# Covering the helix and edge strand of FabZ: a step-by-step design review

The target is FabZ, the 3-hydroxyacyl-[acyl-carrier-protein] dehydratase of bacterial fatty acid synthesis, here from Bacteroidota. The binder, a 64-residue minibinder, covers three adjoining parts of its surface: a greasy helix face (V70, L71, V73, with E74 beside it), an exposed strand (Y97 to F106), and a loop from G59 to P68 that mixes F61 and L66 with the acids D63 and E64.

Target sequence: MIKKPPFDIYADPIYDINQIKAILPHRSPFLLVDKVLEMSEGHIVAQKNVTMDEPFFQGHFPDEPLMPGVLLVEAMAQAGGIFVLNTVEEPHLYSTYFLKIYKVRFRAKVVPGDVVIFSIELTSPIKRGICSIRGEAFVGNKVVMEAELMAQITKNKQK

Starting binder sequence: QSLLAQLMSMNPDELFRLASEAQKEIYDNPDFEIDVEVPEEESGVPVFLFVLAALLEQVARRRR

In silico complex, binder last:
């Protein structure tokens, strides 16, 4: 069951940006998760602040700046990746690869000044390195996007 | 040449513009839904490109 608002965005985060950078390979301007608010064996809650100076607002659209929904899906996938990598003892030895992204629905626009909360739950036990998750993105009480994702946890081959 | 291959060759500003235009058309259709399977050989491609390709294909079908 997806955790619902309210979320305490001013509490000390479970992961700050430096801890996120230690887990995920993504970097600016494509690292889209600012902090992790909650994490358990079955869920993660992550946050993205949306600001007017982001590159995806440049020239699109001067009168109605909108965060592209495909980047909301990317941000949700990154939050899911943090969750998936946290299920193993040495996350830096693993990578996540998304196999399926489905039931993606865009419910409302996201604009500069919004704080987006990604609430993601594990939908079945992890088996053979396959992780199935479902997520909802919130601005305040409003669901702005939802999706289901399937990821594979794979050990890196670096020696 | 596939739509995904075309998207992979675009600069970010072009990609963001396409995504923004397509997304505006979606908000008027509450039944709009995207489903994407990622082939194993393309698992390194960013998620948003697969989702964008699916989005653009659905928008093109609606204009028929």
């Amino acid at each position: 069951m997806i955790k619902k608002p309210p979320f305490d965005i001013y509490a000390d985060p479970i992961y700050d940006i430096n801890q996120i950078k230690a887990i995920l390979p993504h970097r600016s301007p494509f690292l889209l998760v600012d902090k992790v608010l909650e994490m358990s064996e079955g869920h993660i809650v992550a946050q993205k602040n949306v600001t007017m100076d982001e590159p995806f607002f440049q020239g699109h659209f001067p009168d109605e700046p909108l965060m592209p929904g495909v980047l909301l899906v990317e941000a949700m996938a990154q939050a899911g990746g943090i969750f998936v990598l946290n299920t193993v003892e040495e996350p830096h030895l693993y990578s996540t690869y998304f196999l399926k992204i489905y039931k993606v629905r865009f419910r409302a626009k996201v604009v500069p000044g919004d704080v987006v909360i990604f609430s993601i739950e594990l939908t079945s036990p992890i088996k053979r390195g396959i992780c199935s998750i479902r997520g909802e993105a919130f601005v305040g009480n409003k669901v702005v996007m939802e999706a289901e994702l399937m990821a594979q946890i794979t050990k890196n081959k670096q020696k | 040449q596939s739509l995904l291959a075309q998207l992979m060759s675009m600069n970010p500003d072009e990609l963001f513009r396409l995504a923004s235009e397509a997304q505006k058309e979606i908000y008027d259709n509450p039944d709009f839904e995207i489903d994407v399977e990622v082939p194993e050989e393309e698992s390194g491609v960013p998620v948003f490109l697969f989702v964008l390709a699916a989005l653009l294909e659905q928008v093109a079908r609606r204009r028929r």

In the starting design, binder helix 2 (around D13 to Y27) lay along the loop, binder strand 1 (I34 to V38) paired with the target's strand, and binder helix 3 (from V47) sat on the target's helix. Every structure and every binding effect described here was computed, not measured. Each step edited the parent, meaning the best design so far.

## Step 1: V38I/F48W

V38, on binder strand 1, packed on target F98 and L99 and paired with L99 through its backbone. F48, on helix 3, packed on target V70, L71 and E74. Bearing the V38I/F48W substitutions, the binder was predicted to bind the target more strongly, and both edits entered the parent. I38 kept the pairing and F98, while W48 kept all of F48's contacts. The contact changes don't explain the gain; tryptophan's larger aromatic surface may have helped.

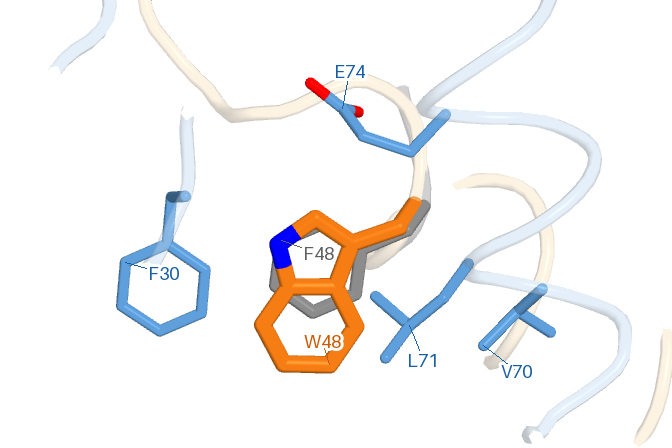
Close-up of F48W with target residues F30, V70, L71 and E74; the old side chain is gray, the new one orange and the target's residues blue. Dashes in these pictures mark polar contacts in a single prediction; some don't hold up in repeat predictions, and the text doesn't count them.

## Step 2: R17A/V36S/I38F/V51E

In the parent, binder R17 met target G59 and H60, V36 and I38 paired with I101 and L99, and V51 packed on V70 and V73. Once R17A/V36S/I38F/V51E was introduced, the binder became a much weaker binder by prediction, and the parent stood. The model no longer placed these residues reliably, so no new contacts can be read. An acid at 51, facing two valines, is a plausible contributor.

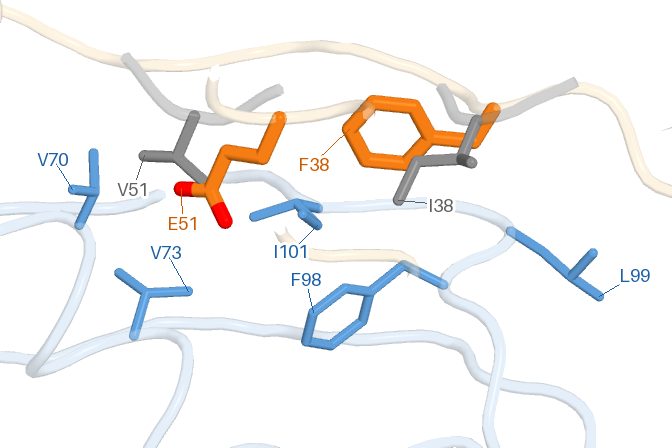
Close-up of I38F and V51E with target residues V70, V73, F98, L99 and I101.

## Step 3: K24I/D35K/V51A/L52I

Binder K24 packed on target F61 and L66 and formed a salt bridge with E64. D35 packed on Y102 and hydrogen-bonded to the backbone of K103; V51 and L52 lay against V70, with V51 also on V73. K24I/D35K/V51A/L52I — predicted call: worse. The parent was kept. I24 lost the salt bridge, and K35 lost its hydrogen bond and sat near K100, where like charges probably repelled. A51 and I52 kept their predecessors' contacts.

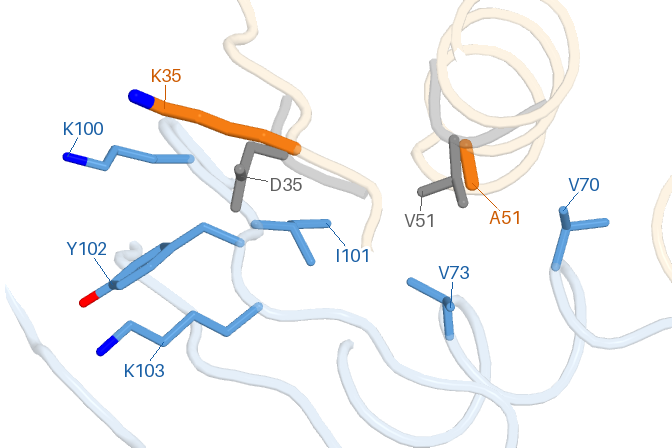
Close-up of D35K and V51A with target residues V70, V73, K100, I101, Y102 and K103.

## Step 4: K24Y/E33D

This step returned to K24 and its salt bridge with target E64, and also edited E33, which packed on K103 and bridged to R105. I'd call K24Y/E33D a loser for binding the target, as far as the model can tell, and the parent was unchanged. Y24 touched more of the target, adding K109, and hydrogen-bonded to E64. D33 kept its salt bridge but not K103. The likeliest cost was the lost positive charge beside E64.

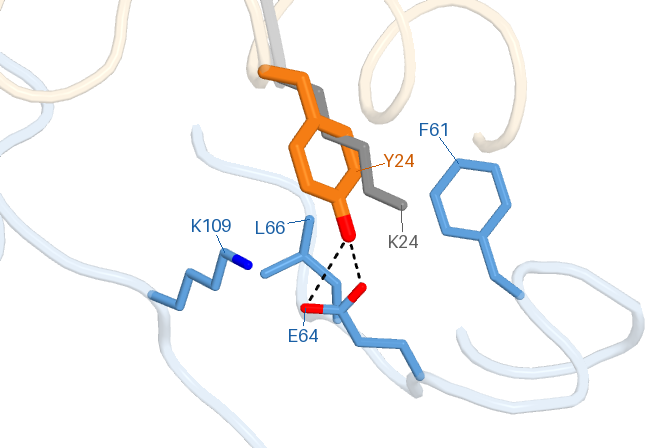
Close-up of K24Y with target residues F61, E64, L66 and K109.

## Step 5: K24R/I26A/F32L/D35S

Besides K24 and D35, with the contacts already described, this step edited I26, which packed on target F106, and F32, which came only marginally near V104 and R105. Should the binder carry K24R/I26A/F32L/D35S, its affinity for the target is expected to rise, so all four edits joined the parent. R24 formed salt bridges with both D63 and E64, a good charge match. S35 kept the hydrogen bond to K103's backbone, while A26 all but lost F106.

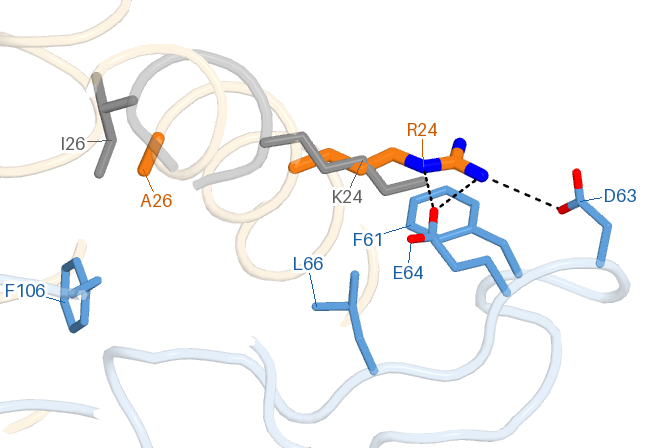
Close-up of K24R and I26A with target residues F61, D63, E64, L66 and F106.

## Step 6: S20G/V36F

Binder S20, on helix 2, packed on target F61. V36, on strand 1, paired with I101 and packed on it. Bearing the S20G/V36F substitutions, the binder was predicted to bind with essentially unchanged strength, and neither edit was carried forward. G20 made only slight contact with F61, whereas F36 kept both the pairing and the packing. A nonpolar ring evidently fits beside I101 in the model.

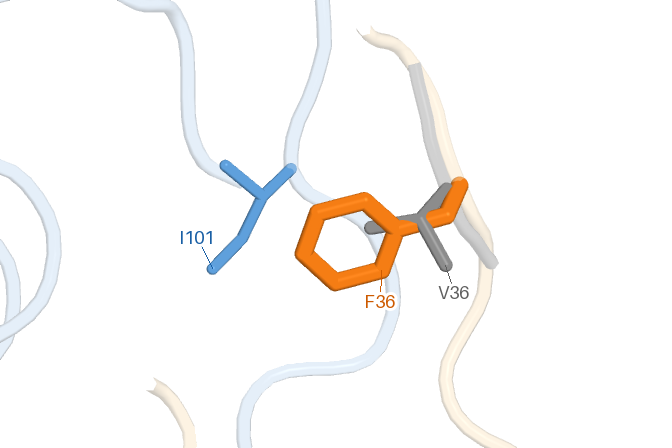
Close-up of V36F with target residue I101.

## Step 7: S20A/A26V/P39K/R64Q

S20 again started against target F61, and A26 was at the margin of F106. P39 and R64 had no steady contact with the target. Once S20A/A26V/P39K/R64Q was introduced, the binder became neither a clearly tighter nor a clearly weaker binder in the prediction, and the parent stayed as it was. A20 touched H60 as well as F61, and V26 regained F106. These small nonpolar gains apparently added little.

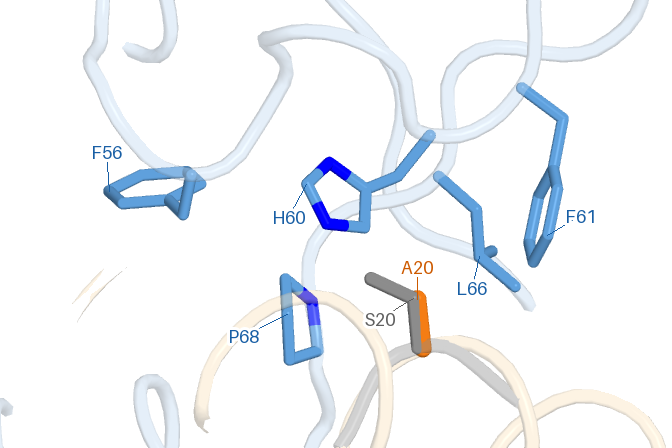
Close-up of S20A with target residues F56, H60, F61, L66 and P68.

## Step 8: A19R/E21R/R24S/L55G

Binder A19 packed on target P68, E21 on F61, and R24 held its salt bridges to D63 and E64. L55, on helix 3, was at the edge of V70 and F106. A19R/E21R/R24S/L55G — predicted call: far worse. The parent was retained. R19 reached V70 as well as P68, but R21 and G55 lost steady contact and S24 lost both salt bridges. Giving up the charge match at 24 probably hurt, though four edits moved together.

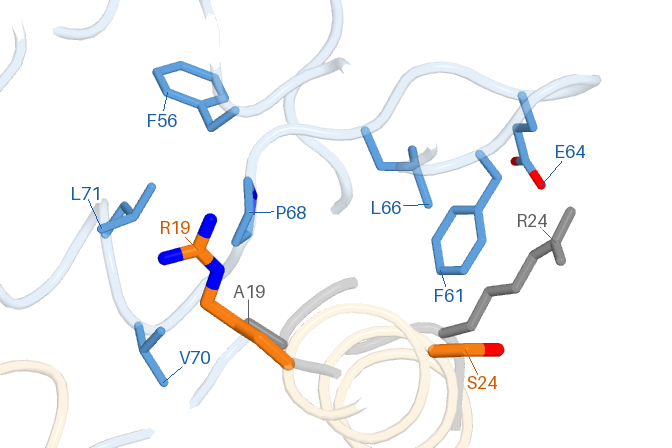
Close-up of A19R and R24S with target residues F56, F61, E64, L66, P68, V70 and L71.

## Step 9: Y27V/L32M/V51F

Binder Y27, near the end of helix 2, packed on target L66, F106, A108 and K109 and hydrogen-bonded to A108's backbone. L32 lay at the fringe of V104 and R105; V51 packed on V70 and V73. I'd call Y27V/L32M/V51F a loser for binding the target, on the model's evidence, and the parent held. F51 reached further, to I101, V104 and F106. V27 kept only A108 and K109, and its lost hydrogen bond may have counted against the set.

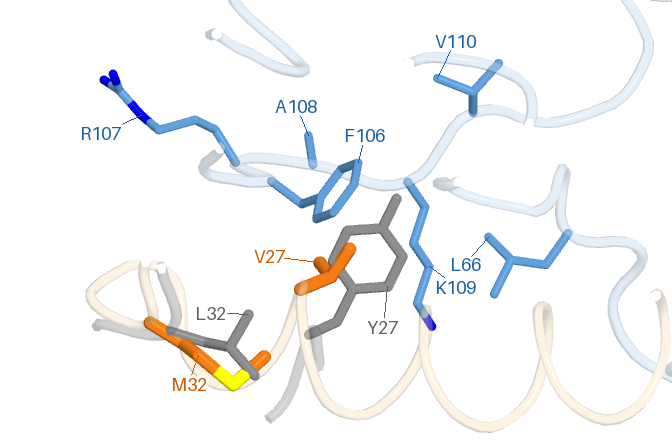
Close-up of Y27V and L32M with target residues L66, F106, R107, A108, K109 and V110.

## Step 10: Y27Q/V36Y/E37W/W48L

This step edited Y27 and V36, along with E37, which packed on target K100 and formed a salt bridge with it, and W48, which packed on V70, L71 and E74. Should the binder carry Y27Q/V36Y/E37W/W48L, its affinity for the target is predicted to fall sharply. The parent was not changed. Q27 hardly reached K109, W37 lost the salt bridge, and L48 lost V70 and L71. Less aromatic surface at 48 is one likely cost among several.

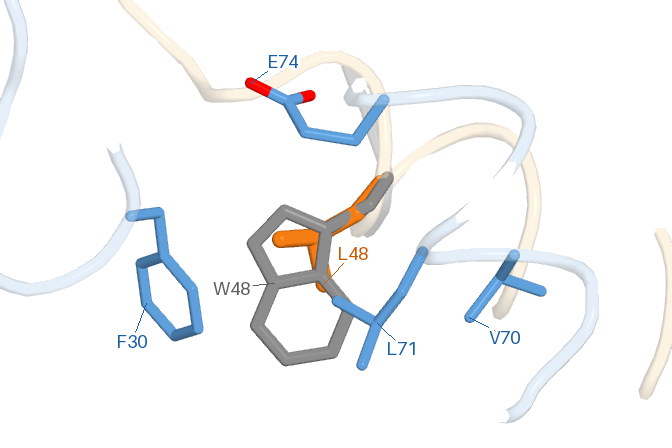
Close-up of W48L with target residues F30, V70, L71 and E74.

## Step 11: P12V/V36F/V51A

Binder P12 had no steady target contact. V36 paired with and packed on I101, and V51 packed on V70 and V73. Bearing the P12V/V36F/V51A substitutions, the binder was predicted to bind the target more strongly, and all three edits were carried forward. F36 and A51 kept the contacts of the residues they replaced, and V12 only brushed F30. Elsewhere, S20 gained a hydrogen bond to H60. The contacts don't show which edit mattered.

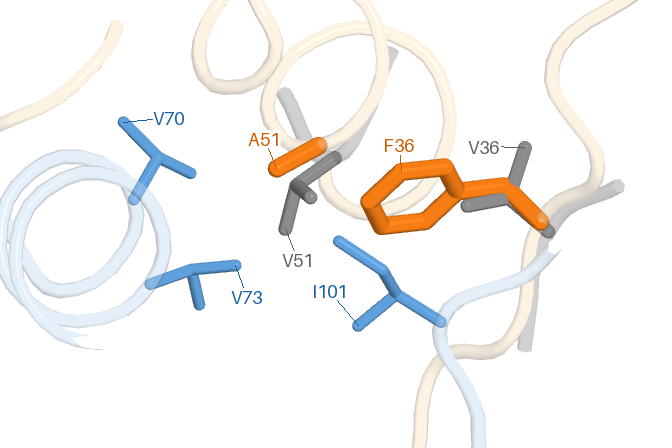
Close-up of V36F and V51A with target residues V70, V73 and I101.

## Step 12: F16L/Y27F/P30A/L55N

Binder F16 packed on target F30, P55, F56 and L71; Y27 had its packing and its hydrogen bond to A108; P30 lay at the edge of R105; L55 packed on V70. Once F16L/Y27F/P30A/L55N was introduced, the binder became a much weaker binder by prediction, and the parent remained. L16 kept only F56, F27 lost the hydrogen bond, and N55 scarcely touched V70. Lost nonpolar contact at 16 and 55 probably contributed.

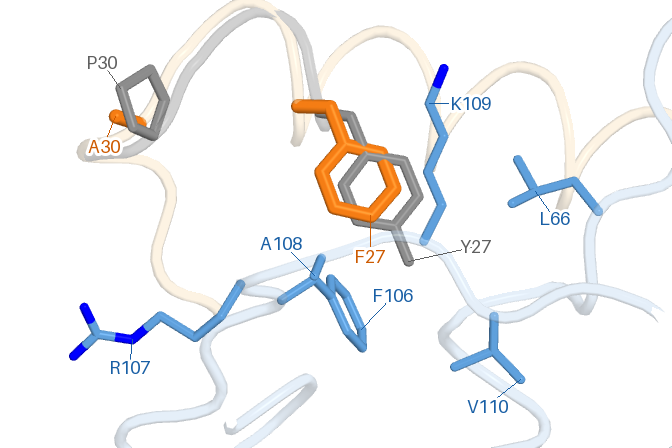
Close-up of Y27F and P30A with target residues L66, F106, R107, A108, K109 and V110.

## Step 13: L32I/F36Y/A51V

Binder L32 was still marginal to V104 and R105, F36 paired with and packed on I101, and A51 packed on V70 and V73. L32I/F36Y/A51V — predicted call: worse. None of the three was kept. V51 added I101, but Y36 kept only its backbone pairing there. The polar hydroxyl may suit this nonpolar spot less well than plain phenylalanine.

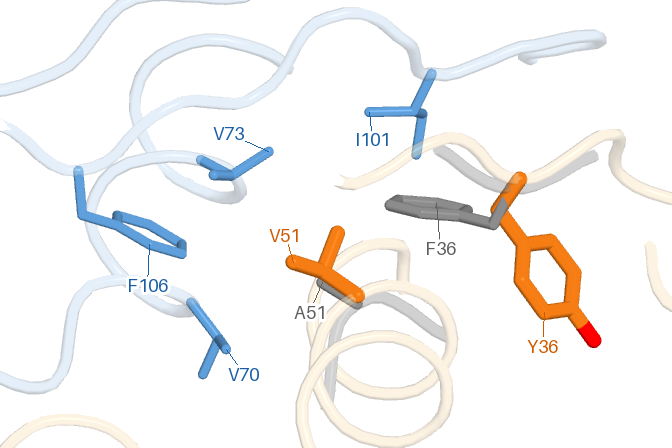
Close-up of A51V and F36Y with target residues V70, V73, I101 and F106.

## Step 14: S20I/L32A/A51G/L52F

S20 now hydrogen-bonded to target H60 and packed on H60 and F61. A51 sat on V70 and V73, L52 on V70, and L32 at its usual margin. I'd call S20I/L32A/A51G/L52F a heavy loser for binding the target, in prediction, and the parent stood. I20 gained L66 and P68 but lost H60, while G51 barely met V70. Losing the polar contact at 20 and nonpolar surface at 51 may both have cost something.

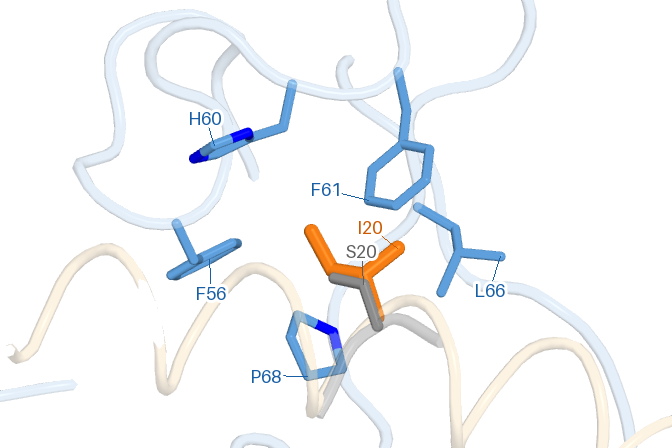
Close-up of S20I with target residues F56, H60, F61, L66 and P68.

## Step 15: Y27N/S43R

Y27 kept the packing and hydrogen bond described earlier, and S43, in a binder loop, packed on target Y97. Should the binder carry Y27N/S43R, its affinity for the target is predicted to hold roughly steady, so the parent was not replaced. N27 retained only faint contact with L66 and K109, and R43 still packed on Y97. The contacts don't explain why so much loss at 27 went unpunished.

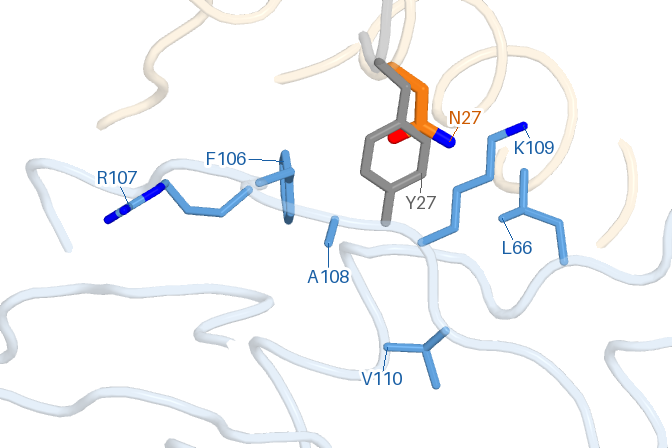
Close-up of Y27N with target residues L66, F106, R107, A108, K109 and V110.

## Step 16: S9R/Y27D/E37V/S43F

S9 had no steady target contact, Y27 and S43 were as before, and E37 packed on target K100. Bearing the S9R/Y27D/E37V/S43F substitutions, the binder was predicted to bind with about the same strength, and the parent was kept. D27 held only K109, where opposite charges may have offset some lost packing. V37 stayed on K100, and F43 added L99 to Y97.

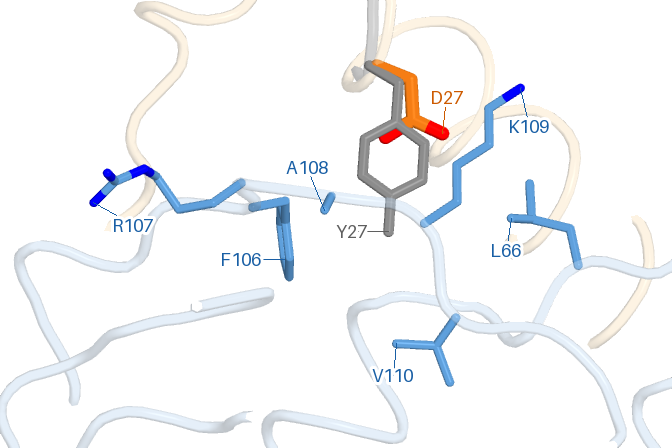
Close-up of Y27D with target residues L66, F106, R107, A108, K109 and V110.

## Step 17: Y27Q/S43M/A51I

The edited residues were again Y27, S43 on target Y97, and A51 on V70 and V73. Once Y27Q/S43M/A51I was introduced, the binder became a weaker binder by prediction, and the parent stayed. Q27 kept only K109, while M43 and I51 held their predecessors' contacts. Helix 3 also lost V47's contacts with E74 and A77, perhaps because the bulkier I51 fitted less well.

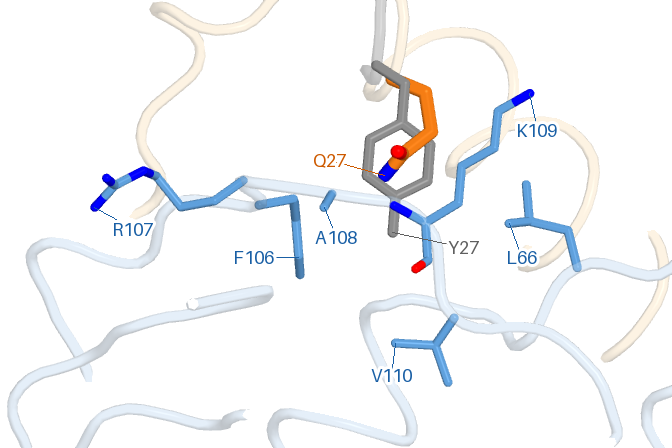
Close-up of Y27Q with target residues L66, F106, R107, A108, K109 and V110.

## The best design

The best design was the parent set at step 11. It carried P12V, K24R, I26A, F32L, D35S, V36F, V38I, F48W and V51A, and was predicted to bind far more strongly than the start.

Best binder sequence: QSLLAQLMSMNVDELFRLASEAQREAYDNPDLEISFEIPEEESGVPVWLFALAALLEQVARRRR

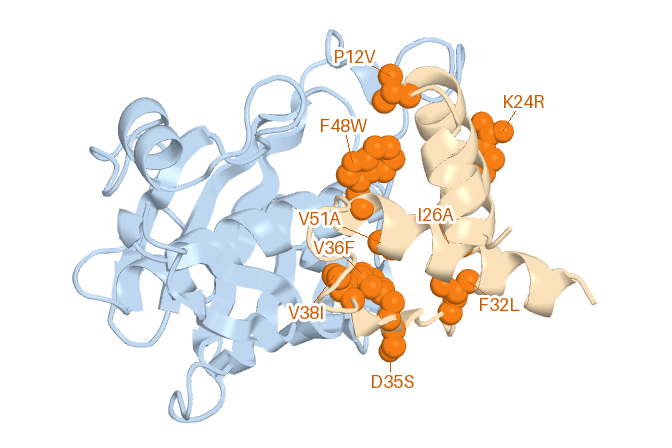
The whole complex, target pale blue and binder pale orange, with the side chains that differ from the start shown as orange spheres.

## What this target wants from a binder

On the target's helix, the predictions favor nonpolar side chains: a large aromatic at 48, a leucine at 52 and 55, and a small nonpolar residue at 51. Alanine at 51 appeared in one losing set and one winning set; glycine, valine, isoleucine, phenylalanine and glutamate there appeared only in losing sets. F16 belongs to the same greasy patch, and its one replacement, leucine, came in a set that fell badly.

Beside target D63 and E64, they favor a positive charge at 24. Arginine came with a gain, while isoleucine, tyrosine and serine all came with losses. At 20, small residues were tolerated and isoleucine arrived in a poor set.

Along the target's strand, they favor backbone pairing with nonpolar side chains at 36 and 38, phenylalanine and isoleucine in the best design. At 35, a small polar residue that can reach K103's backbone looks better than a lysine near K100.

Position 27 stays open: tyrosine makes the most contacts and nothing beat it, yet asparagine and aspartate came through without a clear loss. Larger residues at 43 brought no gain. Most edits were tested in groups, so these are leanings rather than proofs, and the predictions mainly caution against acids or lost bulk facing V70 and V73, and against giving up the positive charge at 24.